# Minibinder variants against a phage gp6-like head-tail connector protein

A tyrosine stands out on one helix of the phage gp6-like head-tail connector protein, offering a binder both an aromatic ring to lean against and a hydroxyl for hydrogen bonding. Around it lies a mostly helical site of leucines, prolines and other aromatic residues, with a few charged side chains.

Target sequence: MYVNLQQLKKHLNIDSSFHEDDEYLCDLEQAAELAVERHIDDKLENILIASGRTTLPPPLVQSILILTANLYANRESIAFSSHTELPYSLTYLLDLYKNYSKKFTGGKEKVQQ

Starting minibinder, 80 residues: SNEDEKGMTPKQKKTYRLVFSIFSMEIADALEKFADSKDKKLFFIDRAEDKVEEFSRDQNMKMNALLALIRKAKAEVEAQ

Predicted complex (target, then binder):
């Protein structure tokens, strides 16, 4: 969705003419997006709206690429083990976006503007 | 290089420079994207400061130059 198939193949060093795993790669990218959203406790779409961006911040893109690559290398549904393999420097950057949009939309907390 | 890098291994310097570069770029981008909202700018900067401090403690890595940059940016936004 936010990371297209061309980016995925480039990151994975997969020949652009190799199409046999295209649907599988898209499924893994969607799983990686969900895993990122669980980590930051936010929706990627809502981050774009709240930040006024049209493309994801680089830390989020890199996380999706790395998680997709880990899932592809394992070829099995071990999403949580892939989740724990993110470089820990990247997780601190991901935390920049933790609960980001919810802070401005939650009715239970005051947001100063 | 700066004082933070003294005594670091080549691997530690690579990590330090990567973290420095990405945090500074994300702060600069947030200041631009949130130009119309002092509160959104401060929210992002405060979080960035907290995460750099956590990273510094957890990795036992001096991040004084990056923290100084962040704190300067915070003061400039607060003065708006």
């Amino acid at each position: 969705m936010y990371v297209n198939l061309q980016q995925l193949k480039k990151h994975l060093n997969i020949d652009s003419s190799f199409h046999e795993d295209d649907e599988y790669l898209c499924d893994l990218e969607q799983a990686a997006e969900l895993a990122v959203e669980r980590h930051i406790d936010d929706k990627l779409e809502n981050i774009l709206i709240a930040s006024g961006r049209t493309t994801l911040p680089p830390p989020l893109v890199q996380s999706i690429l790395i998680l997709t690559a880990n899932l592809y290398a394992n070829r099995e549904s071990i999403a949580f083990s892939s989740h724990t393999e993110l470089p820990y420097s990247l997780t601190y950057l991901l935390d920049l976006y933790k609960n980001y949009s919810k802070k401005f939309t939650g009715g239970k907390e005051k947001v100063q503007q | 290089s700066n004082e933070d890098e003294k005594g670091m291994t080549p691997k530690q310097k690579k990590t330090y420079r990567l973290v420095f570069s990405i945090f500074s770029m994300e702060i600069a981008d947030a200041l631009e994207k949130f130009a119309d909202s002092k509160d959104k700018k401060l929210f992002f900067i405060d979080r960035a400061e907290d995460k750099v401090e956590e990273f510094s403690r957890d990795q036992n890595m001096k991040m004084n130059a990056l923290l100084a940059l962040i704190r300067k940016a915070k003061a400039e936004v607060e003065a708006q």

That tyrosine is target Y92, and the binder addresses the site with two helices. Each candidate is made from the incumbent, the best design so far, and compared with it. Every structure and outcome here reflects a computational prediction of the interface, and none is a laboratory measurement.

## K40I

Binder K40, in helix 2, rests against target F104 and is changed to isoleucine. The candidate comes out behind in the prediction. It has no reliable placement on the target, so its contacts cannot be read. A short, branched side chain may fail to reach the ring as lysine does.

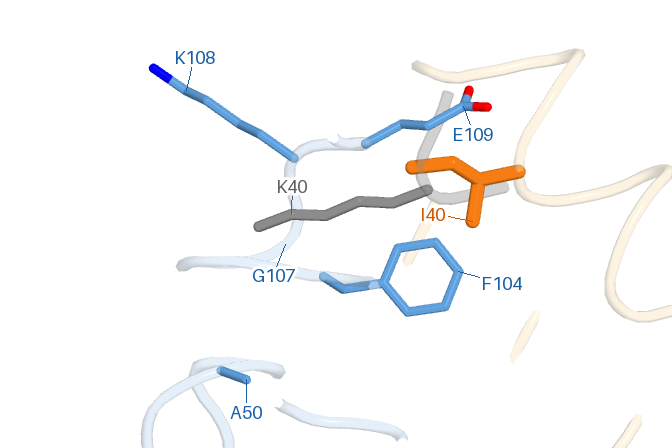
K40I is shown near target F104, K108 and E109, with the old side chain gray, the new one orange and target residues blue. The close-ups each come from a single predicted structure, whose polar contacts are dashed; the discussion ignores those that don't recur across predictions.

## E54F

Phenylalanine replaces binder E54, a helix 2 glutamate lying against target Y92. The result is far inferior by the score, and the binding geometry becomes uncertain. Although aromatic rings often pair well, this spot may lack room for another.

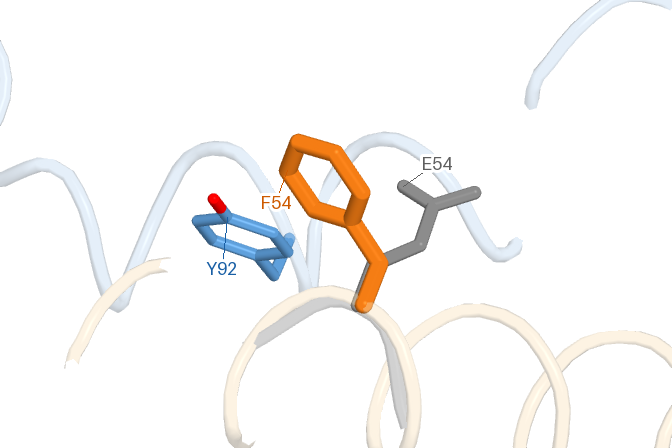
E54F is shown beside target Y92, with the variant laid onto the earlier design's pose.

## A48I

Binder A48 in helix 2 only grazes target L96. With isoleucine here, the candidate is predicted to bind much more weakly. No dependable arrangement emerges. The added bulk plausibly crowds either the target leucine or the binder's own helices.

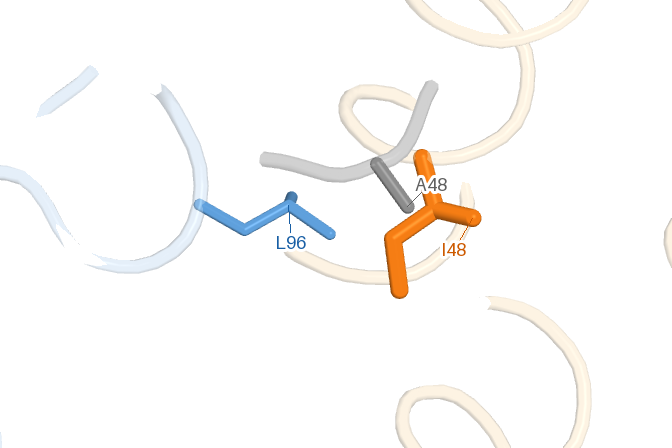
A48I is shown with target L96.

## F34Y

This mutation adds a hydroxyl to binder F34, whose ring extends from helix 1 to target S51 and Y100. The candidate is inferior by the score, and its position on the target is unresolved. One possible cost is burying a polar group without a hydrogen-bond partner.

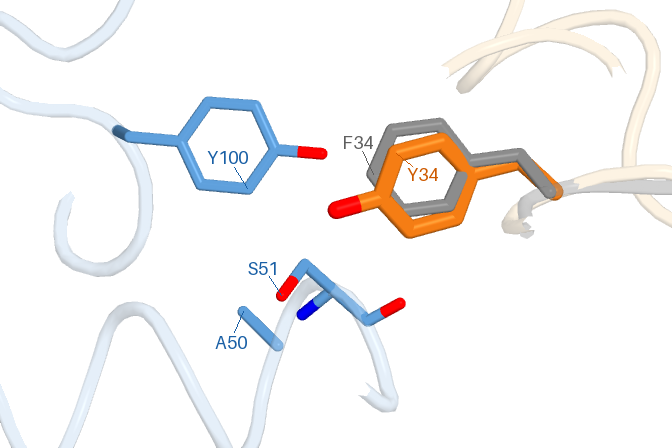
F34Y is laid onto the earlier design's pose near target A50, S51 and Y100.

## I22L

Binder I22, in helix 1, contacts target L93 and becomes its isomer, leucine. This candidate comes out ahead in the prediction and takes over as the incumbent. Leucine keeps the contact with target L93, while binder R47 loses its packing against target K98. Moving the branch away from the backbone probably suits the helix and may improve the hydrophobic fit.

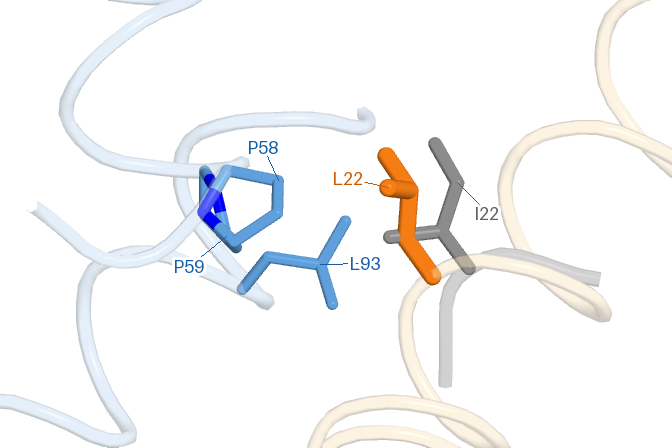
I22L is shown among target P58, P59 and L93.

## K51Y

In helix 2, binder K51 lies along target D95 and forms a salt bridge with it. Tyrosine in its place falls far behind in the prediction, leaving no trustworthy model of the complex. The mutation both removes a charge and adds a rigid ring, and the ring may be hard to accommodate beside the aspartate.

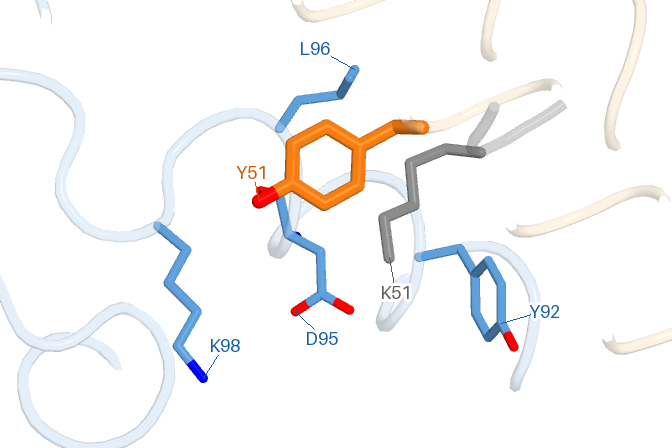
K51Y is shown with target Y92, D95, L96 and K98.

## K33T

Threonine replaces binder K33, a helix 1 residue in only glancing contact with target S51 and R53. The candidate is superior by the score, so K33T joins I22L in the incumbent. The threonine settles against target S51, and binder K40 gains a hydrogen bond to the backbone of target F104. Removing a positive charge near the target arginine may also help.

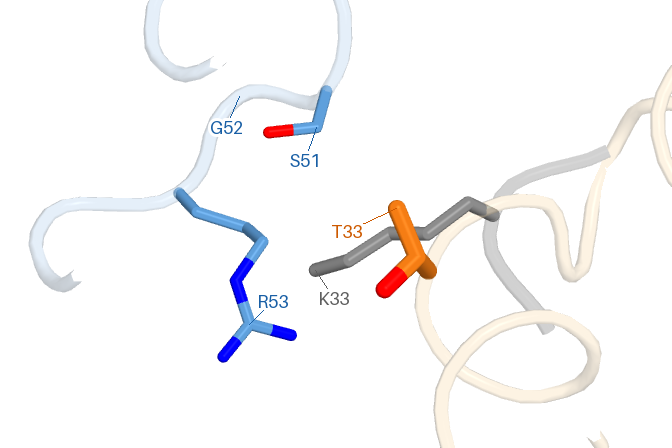
K33T is shown beside target S51, G52 and R53.

## D58W

Binder D58, in helix 2, touches target Y92 and hydrogen-bonds to it. Changed to tryptophan, it gives a design predicted to bind far more weakly. The new ring hardly meets the tyrosine, the hydrogen bond is gone, and binder F44 loses contact with target F104. A small polar partner seems to serve the tyrosine better than a broad aromatic surface.

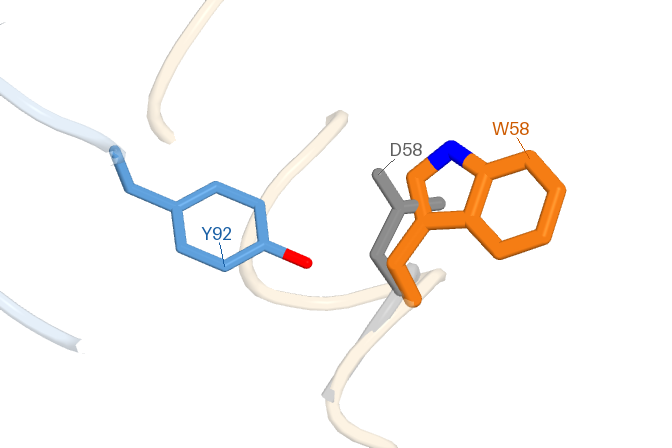
D58W is shown with target Y92, the old binder laid onto the new pose.

## Q59L

Binder Q59 sits against target Y88 from helix 2 and is mutated to leucine. The candidate comes out far behind in the prediction and cannot be placed with confidence. The side chains are similar in size, so glutamine's polar tip or unbranched stem may be what matters.

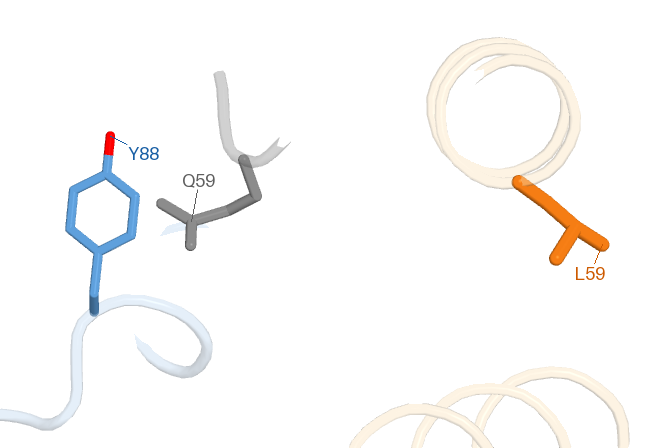
Q59L is laid onto the earlier design's pose beside target Y88.

## E54D

This mutation shortens binder E54, which leans on target Y92, by one methylene while keeping its charge. The design is predicted to bind much more tightly and becomes the incumbent, now carrying I22L, K33T and E54D.

Aspartate still meets target Y92, but the binder shifts. Along helix 1, binder L18 gains contact with target I66, binder L22 with target Q62, and binder M25 with target P59. In exchange, binder E26 leaves target P59, binder T33 leaves target S51, and binder K40 gives up its hydrogen bond to the target backbone. The shorter side chain may let helix 1 seat more fully, a reading that also fits the poor result with bulky phenylalanine.

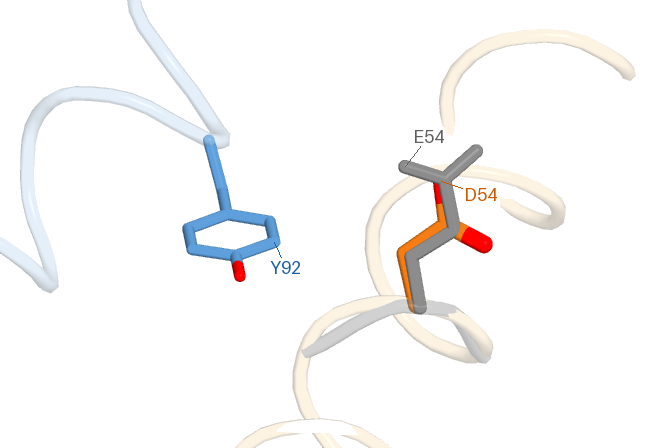
E54D is shown beside target Y92, with the old binder laid onto the new pose.

## L22Y

Binder L22, now touching target Q62 and L93, is exchanged for tyrosine. By the score, the candidate is inferior to the incumbent. The ring reaches target P58, P59 and L93, and the binder moves again. Contacts given up with E54D return, while binder L18 loses target I66 and binder M25 loses target P59 and Q62. The larger side chain appears to undo the new seating of helix 1.

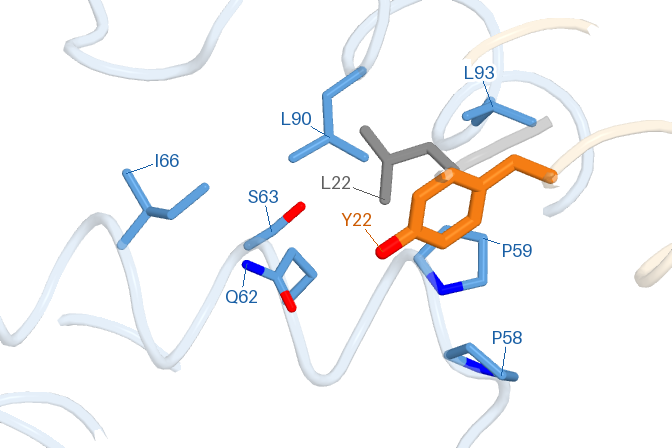
L22Y is shown among target residues including P58, P59, Q62, I66 and L93.

## K51N

Asparagine replaces binder K51, which contacts target L96 and pairs its charge with target D95. The two designs come out about level in the prediction, and the incumbent stays. Asparagine hydrogen-bonds to target D95 and the backbone of target Y92, while binder R47 takes up a salt bridge with that aspartate. Binder R47 also loses its packing with target L96, and binder E26 its hydrogen bond to target Y97. These changes may cancel, suggesting that tyrosine's trouble here was more than lost charge.

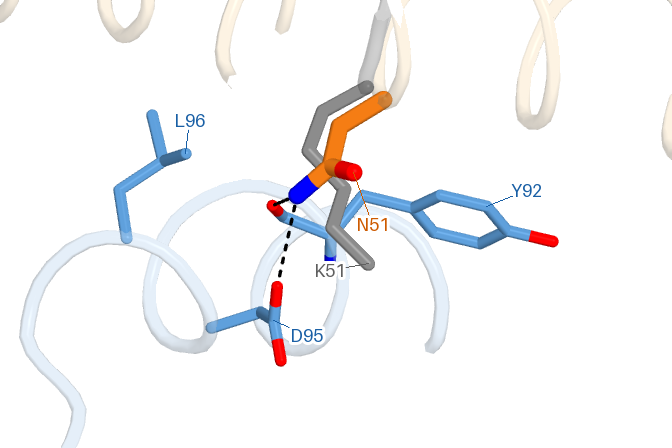
K51N is shown with target Y92, D95 and L96.

## D36Y

Binder D36 lies in the loop between the helices, has no persistent target contact, and is changed to tyrosine. The candidate is far inferior by the score. Tyrosine finds no steady partner either, yet the binder shifts, gaining contacts around target K103 and F104 while binder L18 and M25 part from target I66 and P59. Direct contacts do not explain the result; the aspartate may help shape the loop.

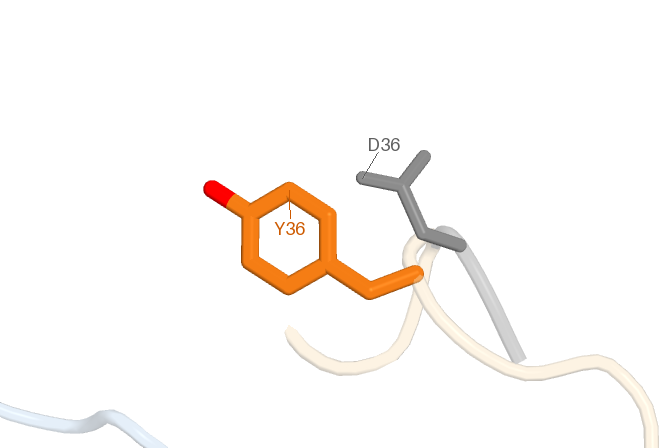
D36Y is shown with the old binder laid onto the new pose and no target residue close enough to draw.

## F23W

Binder F23, in helix 1, nestles among target Y92, L93 and L96. Enlarging it to tryptophan leads to much weaker predicted binding, with no well-defined complex. Phenylalanine probably fills this hydrophobic space already.

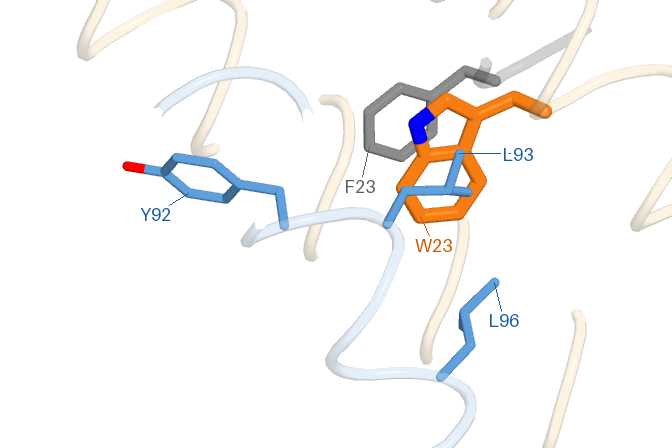
F23W is shown against target Y92, L93 and L96.

## D29T

Threonine replaces binder D29, a helix 1 residue that forms a salt bridge with target R53 and touches target P57 and P59. The candidate is roughly equal by the score and is not carried forward. Threonine lies along target P57, P58 and P59, and binder E32 now pairs with target R53, though binder T33 and F34 lose contact with target F104 and Y100, respectively. The neighboring acid may compensate for the missing charge.

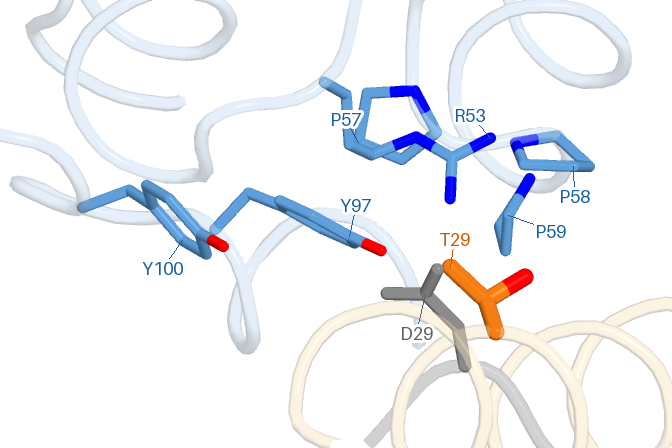
D29T is shown with target residues including R53, P57, P58 and P59.

## T33H

Binder T33, which in the incumbent hydrogen-bonds to target R53 and touches target F104, becomes histidine. Predicted binding is about unchanged, so threonine stays. Histidine rests against target R53 and hydrogen-bonds to the backbone of target S51. Binder F34 loses target Y100 and F104, while binder F43 picks up the latter. This position seems to accept different polar, largely neutral side chains.

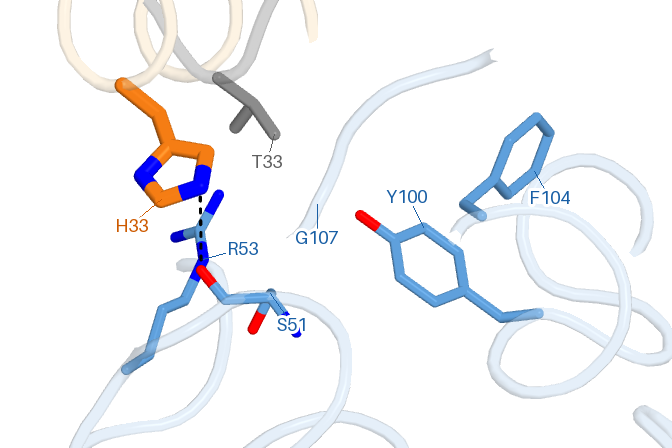
T33H is shown near target S51, R53, Y100 and F104.

## F55A

Binder F55, in helix 2, covers target S89 and Y92 and is trimmed to alanine. The candidate lands far behind in the prediction, and its placement is unreliable. A methyl group likely cannot replace the surface that the ring buries.

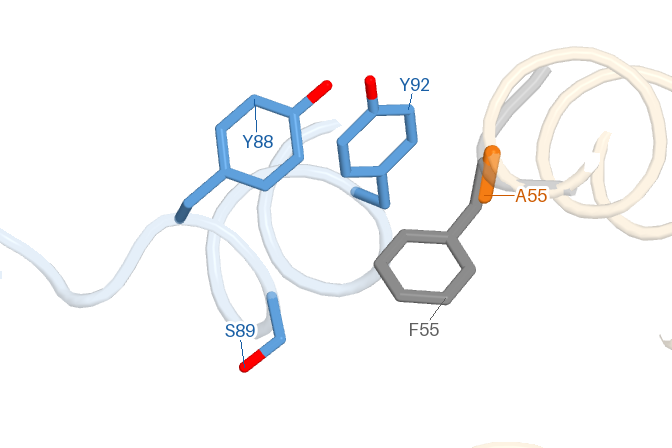
F55A is laid onto the earlier design's pose near target Y88, S89 and Y92.

## The design carrying I22L, K33T and E54D

The best design overall combines I22L, K33T and E54D. It has a confidently modelled interface and is predicted to bind much more tightly than the start.

Final sequence: SNEDEKGMTPKQKKTYRLVFSLFSMEIADALETFADSKDKKLFFIDRAEDKVEDFSRDQNMKMNALLALIRKAKAEVEAQ

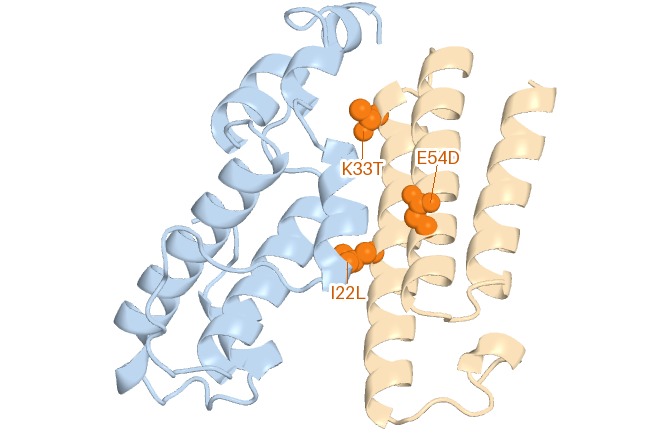
The whole final complex is shown with the target pale blue, the binder pale orange and the side chains that differ from the start as orange spheres.

## What this target wants from a binder

The predictions favor a closely fitted group around target Y92: phenylalanines at binder positions 23 and 55, and short aspartates at 54 and 58. Beside them, binder Q59 is preferred to leucine against target Y88. On helix 1, leucine is the favored residue at binder position 22, in a pose that brings binder L18 and M25 onto target I66 and P59. Binder F34 and F44 cover target Y100, while binder E26 and R47 hydrogen-bond to target Y97 and the nearby target backbone.

The polar contacts look more flexible. Lysine or asparagine at binder position 51 serves target D95. Near target R53, binder position 29 accepts aspartate or threonine, and position 33 accepts threonine or histidine, with threonine preferred to lysine.

The predictions disfavor new or larger aromatic rings at binder positions 22, 23, 51, 54 and 58, and even at loop position 36. They also disfavor isoleucine at binder positions 40 and 48, a hydroxyl on binder F34, and removal of the ring from binder F55. Overall, they favor keeping the existing aromatic contacts and fitting compact side chains around them.